Client: The site is largely a sheet of strands, where valines and a tryptophan lie among acidic and basic side chains. How does a nanobody cover the greasy parts while accommodating the charges? The target is a siderophore-interacting protein from Agromyces, possibly a single domain of it.

The target sequence is MRYHAVHEFRVAAEHGDVGRLEAALDPEVAVVVESREPGRSRARVVKGVRDAITVLVHGMAARAGRRIVERSVNGQAGLLVTQDGEATALVNVDFTGSRVSVVWIRVRPDLLRHWNRV

The starting nanobody is QVQLVESGGGSVQAGGSLRLSCAASGSIVSIYTMGWYRQAPGKQRELVAAITSGEFKKYADFVKGRFTISRDNAKNTVYLQMNSLKPEDTAVYYCKAFVDQDADYIGTENYWGQGTQVTVSS

Predicted complex (target, then binder):
Amino acid sequence: MRYHAVHEFRVAAEHGDVGRLEAALDPEVAVVVESREPGRSRARVVKGVRDAITVLVHGMAARAGRRIVERSVNGQAGLLVTQDGEATALVNVDFTGSRVSVVWIRVRPDLLRHWNRV
Amino acid sequence: QVQLVESGGGSVQAGGSLRLSCAASGSIVSIYTMGWYRQAPGKQRELVAAITSGEFKKYADFVKGRFTISRDNAKNTVYLQMNSLKPEDTAVYYCKAFVDQDADYIGTENYWGQGTQVTVSS
């Protein structure tokens, strides 16, 4: 069940499919983008479906060299975002009912500014 | 190499309180979001509360102000203060943390504690 729902989320995000993302996201969804930069709060939090879709499409939709790989980590489905074969972000999701209620994103430090520019 | 150890579970009457703690130890380069999940028999593990390194907190809808998550970054420890407990809160509570062990790699690992039982009697 969870792997299927994560797969549907991945497909919607990778295609930049606003309608499918809107259907998949909980109305109170939060997208949390973190990086390991020392000394500063490196978490950006985006709340609500509209703003969440903007961030997710910006960071996850297919573009030249970008791919999303589904990955199981300790029995939980996750998504690895790659650019030209190199890992750039890791995405995990949590659900309320059948809808995604939190998207947890950890990004490579040099790419945090990119994820924060929406 | 990374261990999460929960404590503070137990049995309590409805309306009572419990405080859960979870300490992370081992080879840790960075620790990101920490959180609490729960699993009742026959159900999927579900998010209860999470807290980022930047102190953003997310609670599940069923919490309704009854629980408070906090963290002590110096001790790599996350807490869950559980008040006004109800029988439907009965579950095994698990700690989760997103952790980097390697400076040259983004955190691909999430770690789970062993779980601590919370039982709320009517």

Consultant: We can take it position by position, numbering each chain sequentially rather than by an antibody scheme. All structures and outcomes here are computed predictions, untested by experiment.

Client: What does Phe56 to Tyr do in the binder's CDR2?

Consultant: It is predicted to be tolerated, with no real gain. Either ring lies against target Val32, Val45 and Lys47, so the hydroxyl seems to add little. The start remains the running best.

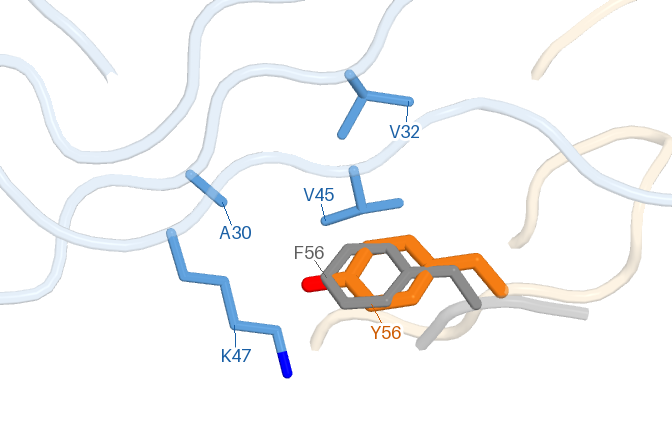
Phe56 to Tyr beside target Val32, Val45 and Lys47, with the old side chain gray, the new one orange and target residues blue. Here and below, any dashes link polar atoms that lie close in one sampled model; the description keeps to bonds found in a majority of the models.

Client: And Phe56 to Lys?

Consultant: That mutant ranks far worse, and no reliable binding arrangement emerges. It probably suffers from replacing a ring that covers the target's valines with a positive charge near target Lys47.

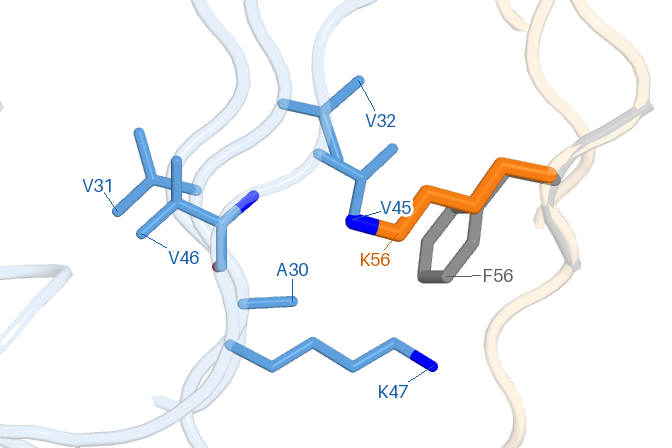
Phe56 to Lys, overlaid on the earlier design's pose, with target Val32, Val45 and Lys47.

Client: What about Glu109 to Thr in CDR3?

Consultant: It scores level with the running best and is not kept. Both side chains only graze target Val73 and Asn74. Elsewhere, binder Ser53 loses its hydrogen bonds to target Glu34, at no evident net cost.

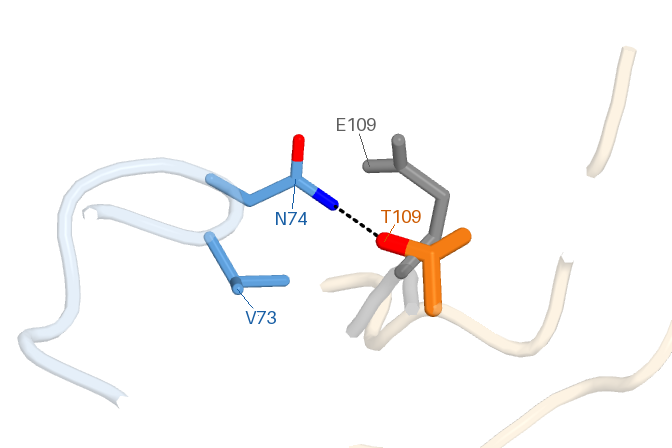
Glu109 to Thr near target Val73 and Asn74.

Client: How does Lys96 to Asn, also in CDR3, compare?

Consultant: It is a poorer predicted binder. The lysine hydrogen-bonds to target Gln76, whereas asparagine merely brushes Asn74, and the nanobody shifts. The shorter side chain probably cannot span the gap.

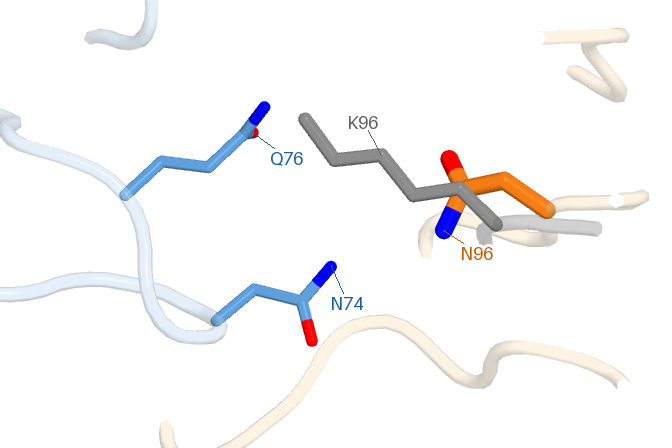
Lys96 to Asn with target Asn74 and Gln76.

Client: In CDR1, what comes of Tyr32 to His?

Consultant: This is computed to be unfavorable. Tyrosine rests against target Glu34, Ser35, Arg36 and Arg106, while histidine keeps only the arginines. Hydrogen bonds to Glu34 from binder Thr33 and Ser53 are lost too, suggesting that the smaller ring fills this space less well.

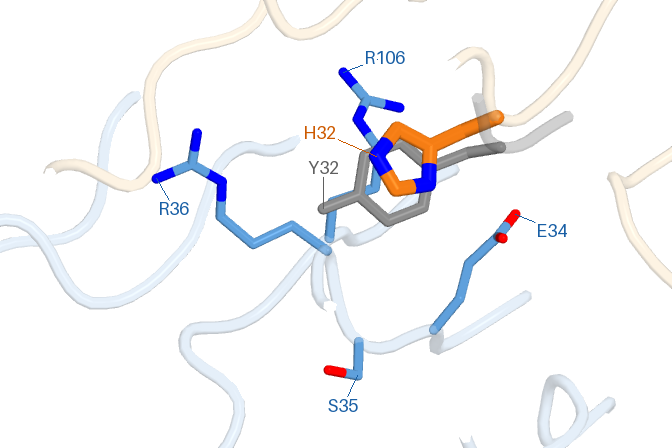
Tyr32 to His among target Glu34, Ser35, Arg36 and Arg106.

Client: And Tyr105 to Glu in CDR3?

Consultant: The ranking hardly moves, so tyrosine stays. This position hydrogen-bonds to target Arg36 through its backbone, which glutamate does too. That may be why such a different side chain is accepted.

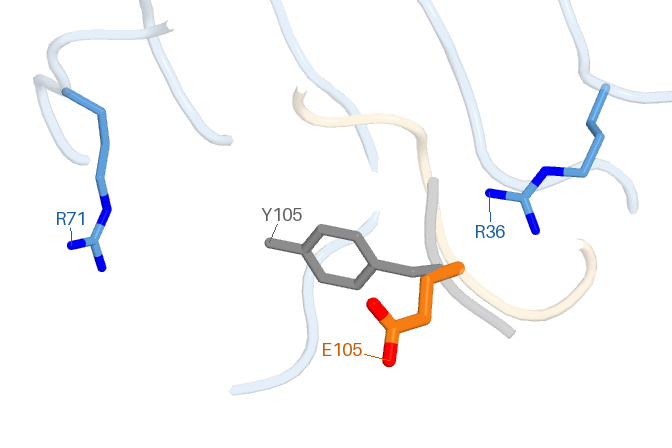
Tyr105 to Glu with target Arg36 and Arg71.

Client: What happens with Asp100 to Phe in the same loop?

Consultant: The mutant scores far below the running best. Aspartate forms a salt bridge with target Arg36. Phenylalanine leans against Arg36 and Arg106 but cannot balance their charge, which is the likely problem.

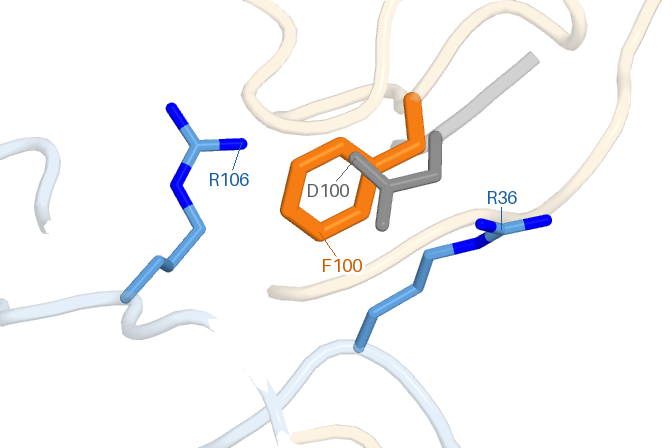
Asp100 to Phe beside target Arg36 and Arg106.

Client: How about Tyr32 to Ile?

Consultant: It is predicted to be severely damaging, leaving the nanobody without a well-defined placement. Together with histidine, this suggests that the space between target Glu34 and the arginines suits a large, flat ring better than a small ring or a branched chain.

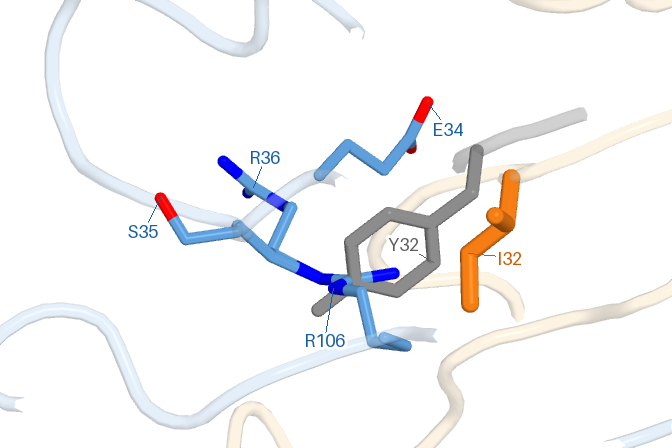
Tyr32 to Ile with target Glu34, Ser35, Arg36 and Arg106.

Client: And Asp100 to Val?

Consultant: This one ranks far worse, with no dependable model of the complex. Valine is close to aspartate in size but cannot form the salt bridge to target Arg36. Since phenylalanine also fares badly, the missing charge is a plausible common cause.

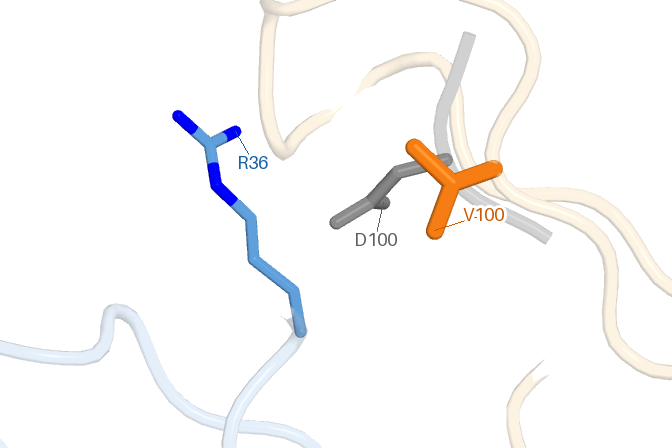
Asp100 to Val near target Arg36.

Client: What does Phe98 to Leu do in CDR3?

Consultant: It gives a much poorer predicted binder, whose position on the target is uncertain. Phenylalanine lies against target Asn92, Trp104 and Arg106. Leucine is still greasy, but perhaps lacks the reach or flat face for this spot.

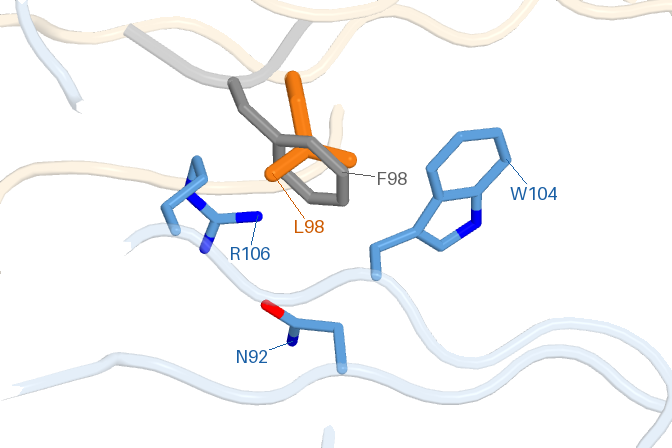
Phe98 to Leu with target Asn92, Trp104 and Arg106.

Client: How does Phe56 to Glu fare?

Consultant: It is computed to be strongly unfavorable, and no convincing docking appears. Glutamate might in principle pair with target Lys47, yet both charges do badly here while tyrosine is tolerated. Covering target Val32 and Val45 with a ring appears to matter more.

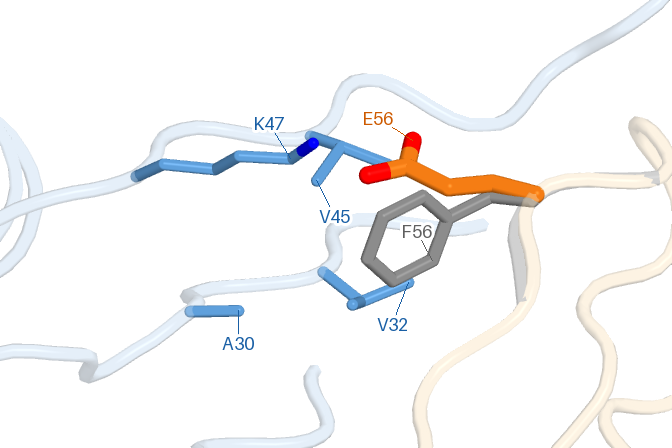
Glu in place of Phe56, overlaid on the earlier design's pose, with target Val32, Val45 and Lys47.

Client: What about Ile106 to Phe in CDR3?

Consultant: The mutant scores below the running best. Isoleucine nestles against target Ala87, Thr88, Ala89 and Arg108, but phenylalanine leaves that patch and only skims Arg71. The ring may be too bulky to fit there.

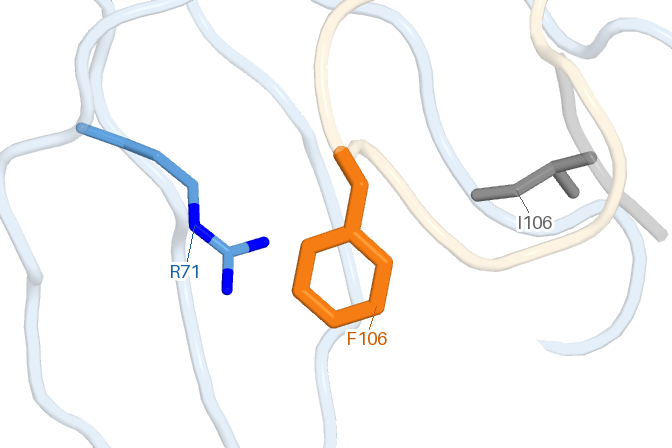
Ile106 to Phe near target Arg71, with the old binder overlaid on the new pose.

Client: And Gln101 to Lys, also in CDR3?

Consultant: It is predicted to be advantageous and becomes the running best. Neither side chain holds a lasting contact with the target, so the cause is unclear. Elsewhere, binder Tyr32 trades target Ser35 and Arg36 for Trp104 and a hydrogen bond to Glu34, while binder Glu46 gains a hydrogen bond to the backbone of target Gly97.

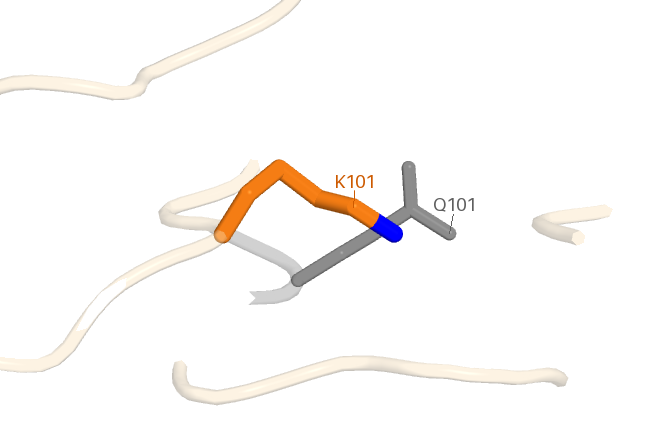
Gln101 to Lys, with the old binder overlaid on the new pose and no target residue close enough to draw.

Client: With Lys101 in place, what does Glu109 to Thr do?

Consultant: Now it ranks worse. Glutamate rests against target Val73 in this design, while threonine scarcely reaches Val73 or Asn74, and the new contacts of binder Tyr32 and Glu46 disappear. A mutation that is neutral in one setting can be costly in another.

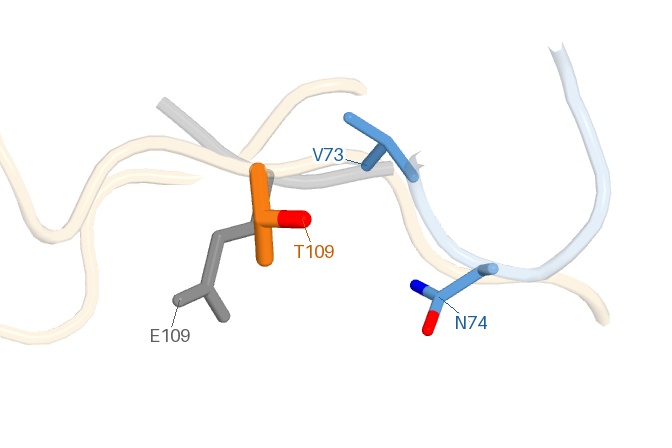
Glu109 to Thr near target Val73 and Asn74, with the old binder overlaid on the new pose.

Client: What comes of Thr52 to Asn in CDR2?

Consultant: Predicted binding is much poorer, and the complex has no trustworthy arrangement. Threonine sits against target Trp104 in the running best. Asparagine lacks its branching and methyl group, and may be too polar for that ring.

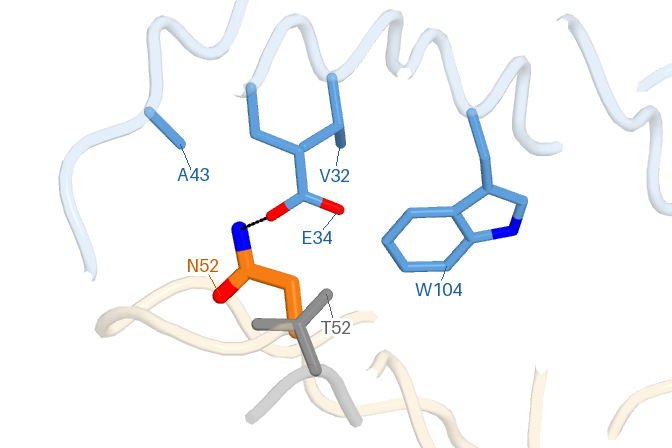
Thr52 to Asn with target Val32, Glu34 and Trp104.

Client: How does Phe98 to Arg compare?

Consultant: It scores above the running best and takes its place, keeping Lys101. Arginine preserves the contact with target Asn92 and adds a salt bridge to Asp94, while the backbones of binder Lys101 and Asp104 gain hydrogen bonds to target Arg36. Its length, flat tip and charge plausibly supply what leucine could not.

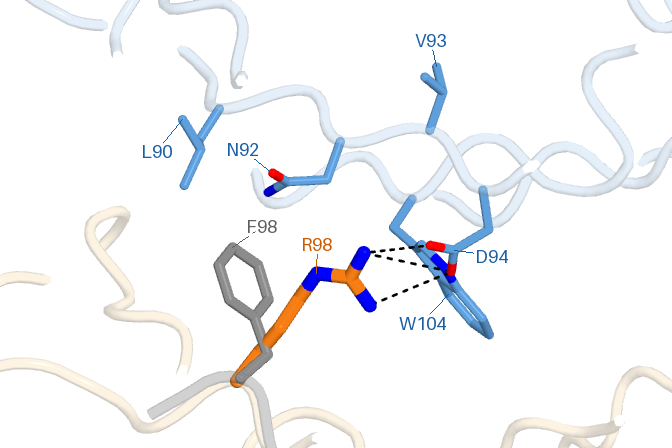
Phe98 to Arg with target Asn92, Asp94 and Trp104.

Client: And Tyr105 to Leu on that design?

Consultant: It is predicted to be tolerated, though not better, and is not carried forward. Either residue touches target Pro109. As with glutamate earlier, the ring seems dispensable.

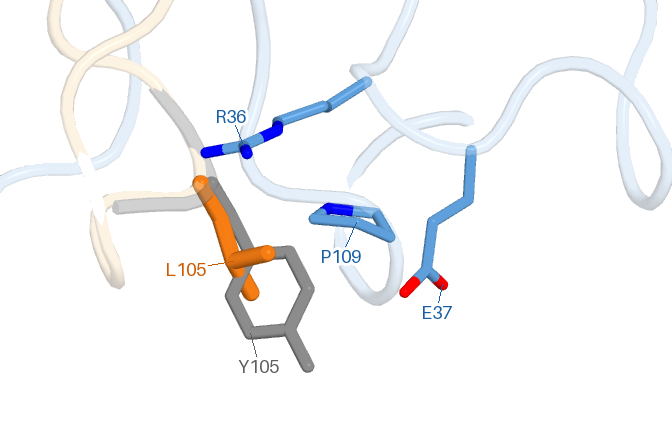
Tyr105 to Leu with target Arg36, Glu37 and Pro109.

Client: What about Ser30 to Tyr in CDR1?

Consultant: That mutant ranks far worse. Serine only grazes target Arg36, whereas tyrosine presses against Arg36 and Ser41 and hydrogen-bonds to the latter. However, binder Tyr32 and Phe56 both lose contact with target Trp104. The added bulk may gain a hold at the edge by disturbing the center.

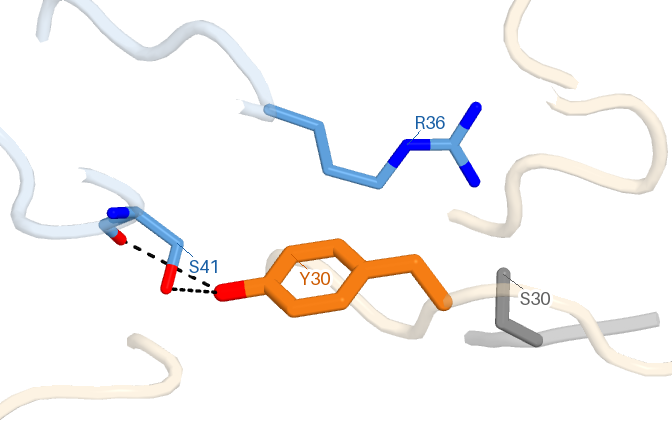
Ser30 to Tyr beside target Arg36 and Ser41.

Client: Which design comes out best overall?

Consultant: The one carrying Gln101 to Lys and Phe98 to Arg, which is a far better predicted binder than the start and has a confidently modelled interface.

Its sequence is QVQLVESGGGSVQAGGSLRLSCAASGSIVSIYTMGWYRQAPGKQRELVAAITSGEFKKYADFVKGRFTISRDNAKNTVYLQMNSLKPEDTAVYYCKARVDKDADYIGTENYWGQGTQVTVSS

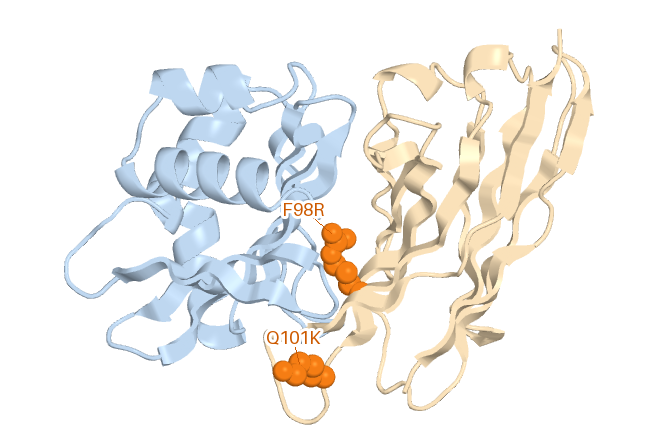
The final complex, with the target pale blue, the binder pale orange and side chains that differ from the start as orange spheres.

Client: So what does this target want from a binder?

Consultant: The predictions favor nonpolar cover over the strands, with matched polar groups around it. On the binder, that means an aromatic ring at 56 over target Val32 and Val45, with Tyr32 and Thr52 against target Trp104, and Ile106 on the patch around target Ala87 and Ala89.

Among charged residues, they favor binder Arg98 paired with target Asp94, Lys96 reaching target Gln76, and Asp100 beside target Arg36 and Arg106, forming its salt bridge with Arg106 in the final design. Binder Lys101 is favored for reasons that remain unclear, and Glu109 is worth keeping alongside it. Position 105 is permissive.

They argue against a charge at binder position 56, greasy replacements for Asp100, smaller side chains at 32 or 96, leucine at 98, asparagine at 52, and bulky rings at 30 or 106.